Researcher: The target is a DUF2442 domain-containing protein from Bacillota.

Target sequence: MGKITEVILGDDYLVTVRFDNNHSVTINMKKKLHTARFSELRDKQVFNAAKTDGKSVHWPGGISIAISEIMEIVIK

Starting minibinder sequence: DDEDEDEDEDDEARVRRVRRIFAIILGVFFYDNNANEEDVEEAERLGRRLYRRYRRRGSRRVRRVVRRFFRVLRRRVRRWRRAQ

Folding the sequences together gives this model.
Amino acid sequence: MGKITEVILGDDYLVTVRFDNNHSVTINMKKKLHTARFSELRDKQVFNAAKTDGKSVHWPGGISIAISEIMEIVIK
Amino acid sequence: DDEDEDEDEDDEARVRRVRRIFAIILGVFFYDNNANEEDVEEAERLGRRLYRRYRRRGSRRVRRVVRRFFRVLRRRVRRWRRAQ
């Protein structure tokens, strides 16, 4: 499986993910902030600390979202 | 939610979006010969979800593009399964 090469954080909880085939997608995490899983992302210091291991986007506190989950949001 | 649109997205933009999504599904999940069964199953599931979303919505062009790409995806899955 290919991997995430870049994570770009935008205003209003936008997350852009670039893949190693140079395609990218943008998702809006704002609708997820009311869930227990992603609620800590409301804190912009937490949100802005996103990193990637190539397979997912990670935030402090064990918060993560995998490529397949990102694509589900994109397709919706 | 916004599942029945993109209400202001024109037909060309929608075709480009669908093509991008399929390019990612094919390129990321079948990037090299290291795809495992979970990757292939996820790729097929995502392709089926995209197909179901657009098979009866959008223009005739959008629906044709989605059907073609879904057929391509299923052919790639079959080829991968035969090689296992």

Modeller: All structures and binding effects here are computed estimates that only experiments could confirm.

Researcher: What does Arg20Asn+Ile24Lys+Asp39Thr do to the starting binder?

Modeller: Predicted binding is greatly reduced. Binder Ile24, in helix 1, rests against target Phe19, His23 and Met71. Lysine instead meets target Val25 and hydrogen-bonds to the Ser24 backbone. Leaving that largely hydrophobic patch is a plausible cost, though the other swaps may contribute.

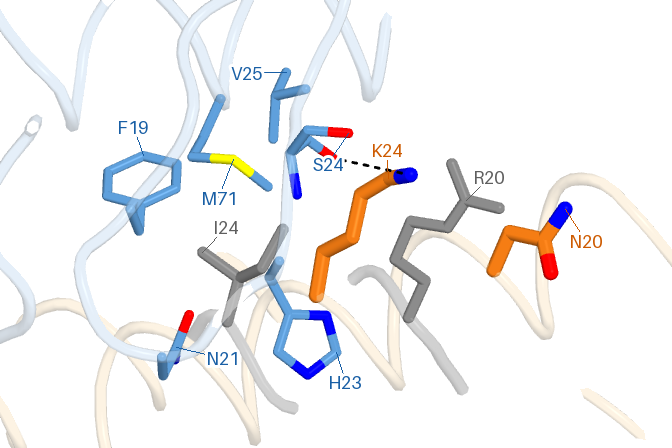
Ile24Lys and Arg20Asn are shown near target Phe19, His23 and Ser24, with old side chains gray, new ones orange and target residues blue. Dashes in these pictures mark polar contacts in a single prediction; some don't hold up in repeat predictions, and the text doesn't count them.

Researcher: How about Ile24Phe+Val28Phe+Leu46Phe?

Modeller: This candidate is predicted to bind far worse. Originally, binder Ile24 and Val28 share target Phe19, while binder Leu46 meets target Ser68, Met71 and Ile75. Three rings may crowd the interface, but their placement is too uncertain to describe new contacts.

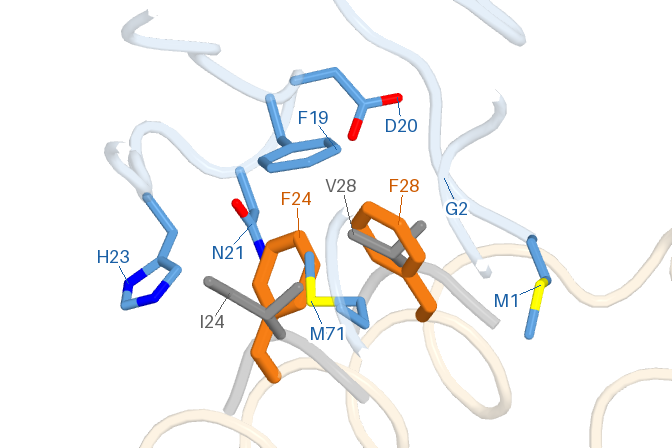
Val28Phe and Ile24Phe are shown with target Gly2, Phe19 and Met71.

Researcher: And Asp2Tyr+Asp39Tyr?

Modeller: Predicted binding is essentially unchanged, so the starting design remains the running best. Binder position 2 only grazes the target either way, and Tyr39 lies against target Met1 as the aspartate does. Neither ring appears to add much.

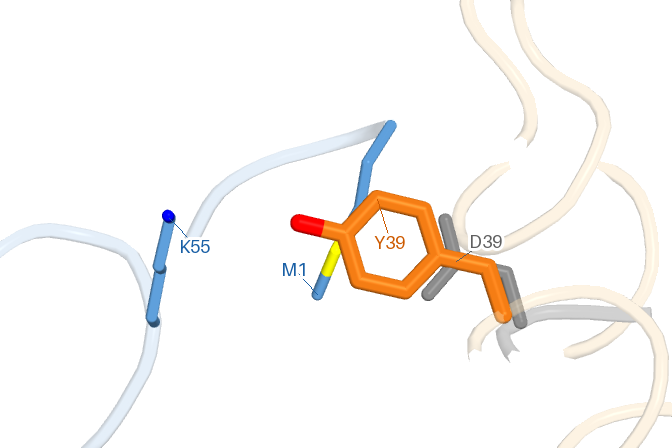
Asp39Tyr is shown with target Met1 and Lys55.

Researcher: What happens with Val28Tyr+Arg53Leu?

Modeller: It underperforms in silico. Binder Tyr28 reaches target Ile67 but gives up valine's contacts with target Met1 and Phe19 and the backbone hydrogen bond to Gly2. Binder Leu53 settles against target Ile75. The ring may fit poorly where the two backbones meet.

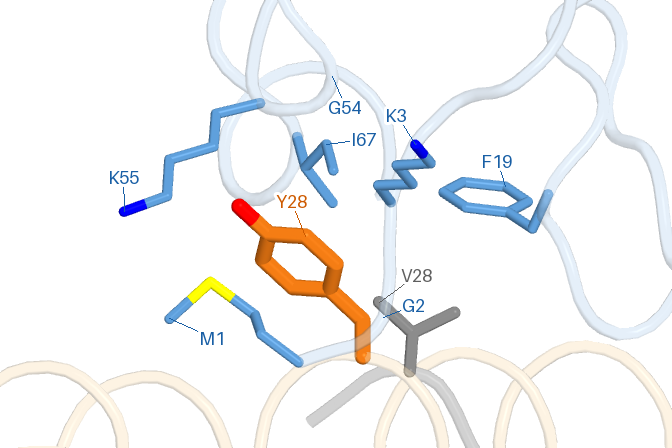
Val28Tyr is shown with target Gly2, Phe19 and Ile67.

Researcher: How does Phe29Tyr+Asn36Thr+Glu42Ile fare?

Modeller: Predicted binding is improved, and all three swaps enter the running best. The contacts offer no clear reason. Binder Phe29 leans on target Met1 and Ile67, whereas Tyr29 only brushes target Ile67 and Ser68. Binder position 36 makes no lasting contact, and 42 skims target Ser68 before and after.

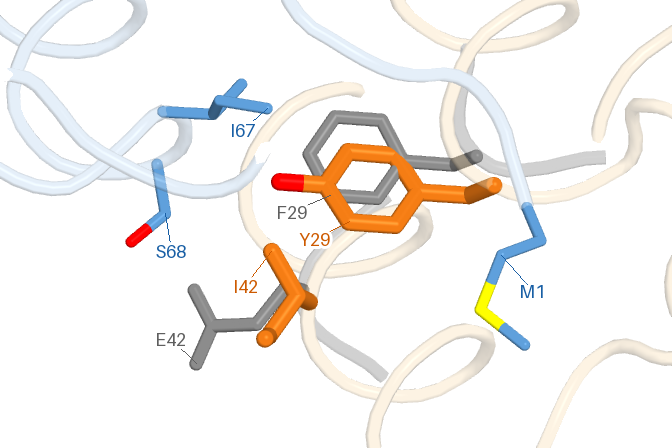
Phe29Tyr and Glu42Ile are shown with target Met1, Ile67 and Ser68.

Researcher: From there, what about Arg17Val+Val28Ser+Asp32Tyr?

Modeller: The candidate underperforms badly in silico. Binder Arg17's hydrogen bond to the target Val74 backbone disappears. Binder Ser28 bonds to target Asp20, but loses the backbone bond to target Gly2 and the contacts with Phe19 and Ile67. The new polar contact probably cannot repay those losses.

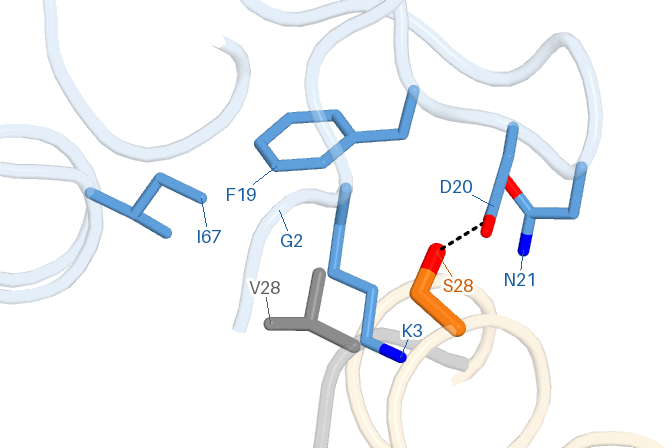
Val28Ser is shown with target Gly2, Phe19, Asp20 and Ile67.

Researcher: What comes of Arg20His+Arg53Lys?

Modeller: It is predicted to bind about as well, and the running best stands. Binder position 20 trades contact with target His23 for a hydrogen bond to the Ser24 backbone. Binder Lys53 bonds to the target backbone at Ile75 as well as Lys76, while binder Ala23 loses its backbone bond to target Asn21. These changes may cancel.

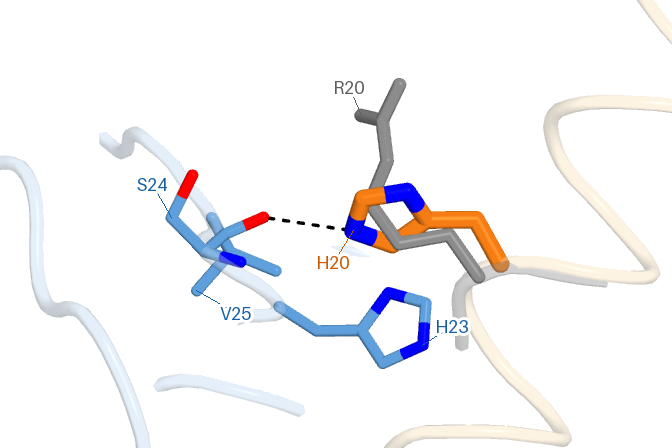
Arg20His is shown with target His23, Ser24 and Val25.

Researcher: And Ile24Phe+Leu46Phe?

Modeller: Predicted binding is reduced. Binder Phe24 keeps target Phe19 and Met71 but exchanges His23 for Val25, and binder Phe46 adds target Ser68. Elsewhere, binder Ile21 loses target Val74 and binder Val28 loses target Ile67, suggesting that the extra bulk displaces neighbouring side chains.

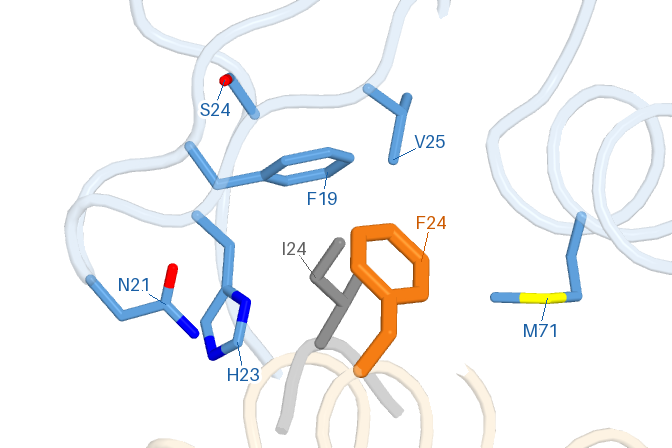
Ile24Phe is shown with target Phe19, His23, Val25 and Met71.

Researcher: What does Arg45Lys+Arg49Glu+Arg53Met do in helix 2?

Modeller: That combination is predicted to bind worse. Binder Lys45 preserves a salt bridge to target Glu72, but Arg49Glu replaces another with a like charge near that same glutamate. Repulsion is a likely cost. Binder Met53 touches target Ile75 and Lys76 but lacks arginine's hydrogen bond.

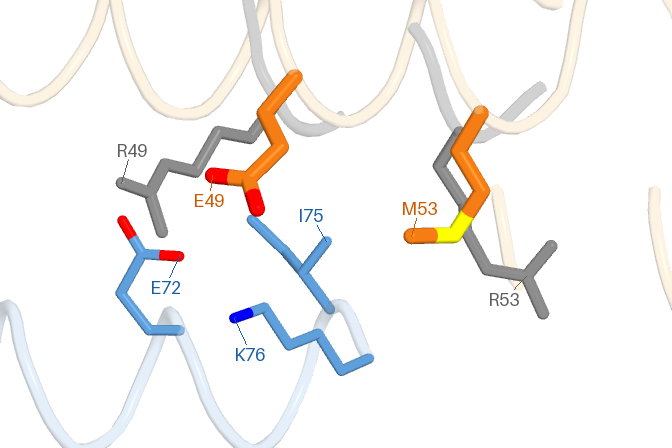
Arg49Glu and Arg53Met are shown with target Glu72, Ile75 and Lys76.

Researcher: How about Tyr29Thr+Tyr31Val+Arg53Glu?

Modeller: In silico, it underperforms the running best. Binder Tyr31, in a loop, covers target Met1 and Gly2, whereas the smaller Val31 makes only glancing contact, as does Thr29. Binder Glu53 meets target Ile75, but its carboxylate cannot donate a hydrogen bond to the target Lys76 backbone. Either loss could matter.

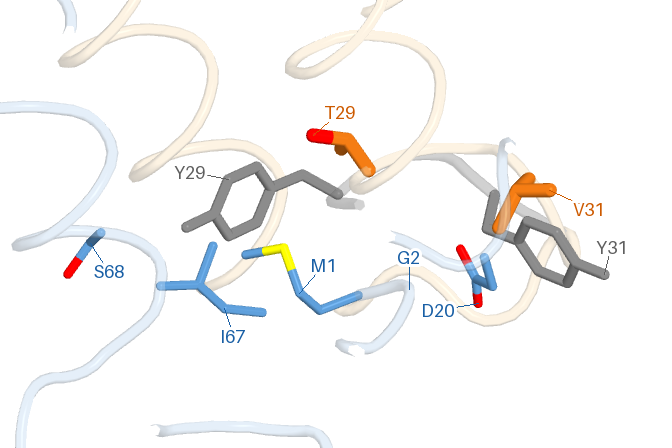
Tyr31Val and Tyr29Thr are shown with target Met1, Gly2 and Asp20.

Researcher: What follows from Ala23Ser+Gly27Asn+Arg49Ile?

Modeller: Predicted binding is reduced. Binder Asn27 gains contacts with target Asn21 and His23, but binder Ser23 largely loses alanine's hold on them. Binder Ile49 cannot form the salt bridge to target Glu72, and binder Ile24 slips off target Phe19. The losses apparently outweigh the gains.

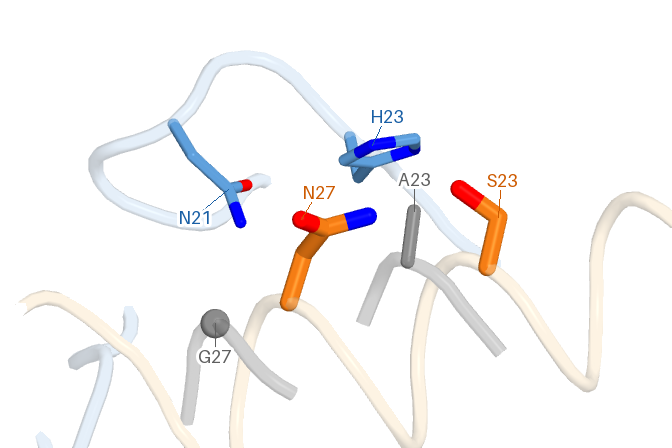
Gly27Asn and Ala23Ser are shown with target Asn21 and His23.

Researcher: And Leu46Asp+Arg53Glu?

Modeller: This pair is predicted to bind much worse. Binder Leu46 spans target Met71, Glu72 and Ile75, of which aspartate keeps only Ile75. The binder also loses the hydrogen bond from position 53 and Arg45's salt bridge. Negative charges probably suit this hydrophobic, acid-bearing target helix poorly.

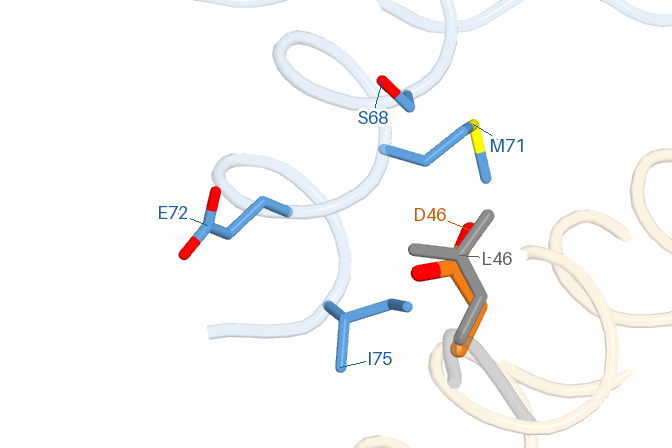
Leu46Asp is shown with target Met71, Glu72 and Ile75.

Researcher: How does Ile24Leu+Tyr29Phe compare?

Modeller: It underperforms in silico. Binder Leu24 retains target His23 and Met71 but trades Phe19 for Val25, hinting that shape matters alongside hydrophobicity. Binder Phe29 regains target Met1, yet it also reverses an adopted swap, so the cause is ambiguous.

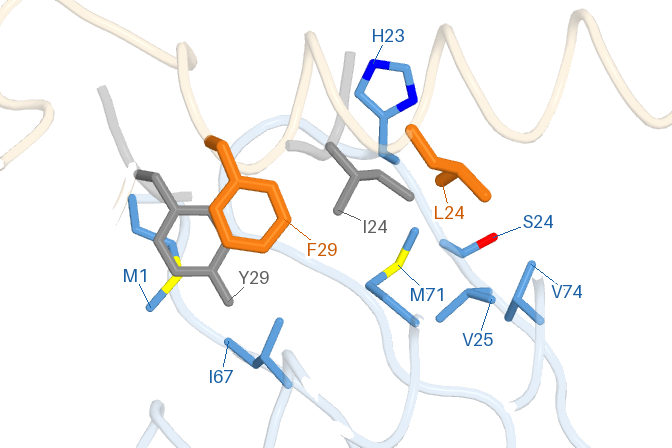
Ile24Leu and Tyr29Phe are shown with target Met1, His23, Val25 and Met71.

Researcher: What about Ala23Thr+Ile24Trp+Val28Leu?

Modeller: The candidate is predicted to bind worse. Binder Trp24 reaches target Val25 and Val74 but leaves Phe19, and binder Thr23 loses the bond to target Asn21. Binder Leu28 keeps its backbone bond to target Gly2, though binder Tyr31 loses target Met1 and Gly2. Larger side chains may reseat helix 1.

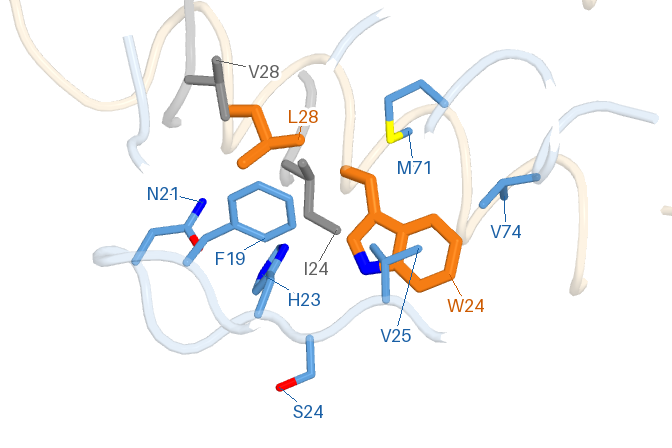
Ile24Trp and Val28Leu are shown with target Phe19, Val25, Met71 and Val74.

Researcher: What happens with Ile21Leu+Ile24Lys+Arg53Lys?

Modeller: Predicted binding is reduced. Binder Lys24 again leaves the target's Phe19 patch for Ser24 and Val25, and binder Leu21 keeps target Val74 but loses Ile75. Binder Lys53 preserves the bond to target Lys76, so the helix 1 swaps seem the likelier cause.

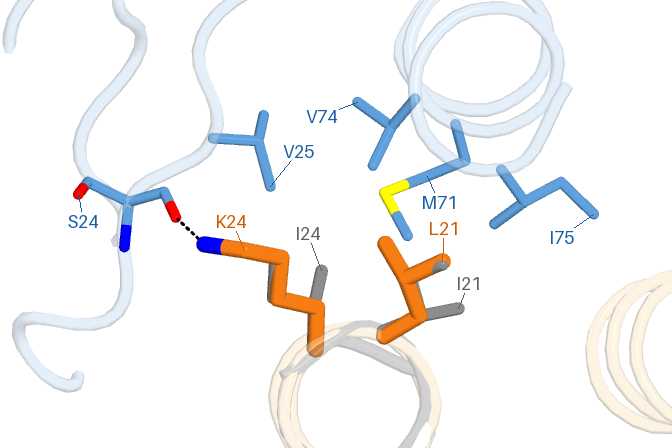
Ile24Lys and Ile21Leu are shown with target Ser24, Val25, Val74 and Ile75, the old binder overlaid on the new pose.

Researcher: And Arg53Lys+Ala83Ser?

Modeller: It outperforms the running best in silico, and both swaps are kept. Binder Arg53 hydrogen-bonds to the target backbone at Lys76, while lysine also engages Ile75. Binder position 83, in helix 3, has no persistent target contact either way. A better hold on the target's C-terminus is plausible, but Arg53Lys never appears alone and brings no net gain alongside Arg20His.

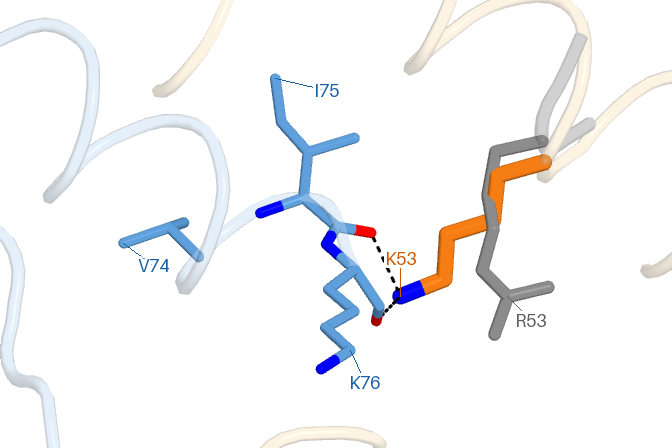
Arg53Lys is shown with target Val74, Ile75 and Lys76.

Researcher: Which design is best overall?

Modeller: The one carrying Phe29Tyr+Asn36Thr+Glu42Ile+Arg53Lys+Ala83Ser. It is predicted to bind far better than the start, with a confidently modelled interface.

Its sequence is: DDEDEDEDEDDEARVRRVRRIFAIILGVYFYDNNATEEDVEIAERLGRRLYRKYRRRGSRRVRRVVRRFFRVLRRRVRRWRRSQ

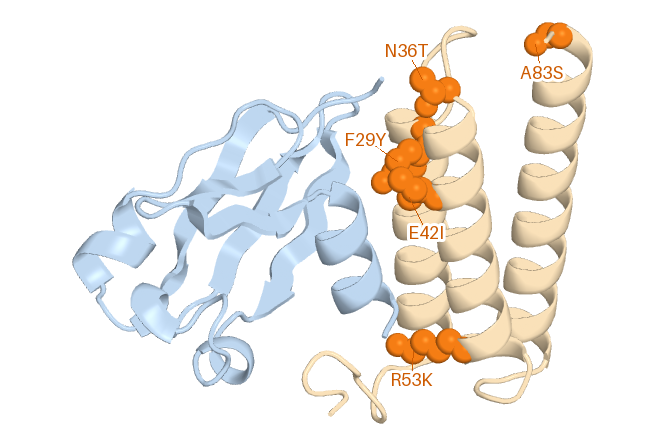
The whole final complex is shown with the target pale blue, the binder pale orange and side chains that differ from the start as orange spheres.

Researcher: What does this target want from a binder?

Modeller: The predictions favor an aliphatic core with polar contacts around it, though the swaps come in groups, so each position's preference is an inference. In helix 1, they favor binder Ile24 against target Phe19, His23 and Met71, and binder Val28 against target Phe19 and Ile67, with a backbone bond to target Gly2. Binder Ile21, Leu46 and Leu50 cluster around target Ile75. At the edge, the binder's small Ala23 suits target Asn21 and His23, and its aromatic Tyr31 covers target Met1.

They also favor positive side chains around the target's C-terminal end: binder Arg45 and Arg49 beside target Glu72, and binder Arg17 and Lys53 donating hydrogen bonds to the target backbone from Val74 to Lys76.

They disfavor aromatic bulk at binder positions 24, 28 and 46, lysine at 24, serine at 28, and acids at 46, 49 and 53. New contacts are no guarantee of progress: every candidate in which binder position 24 settles against target Val25 is predicted to bind worse.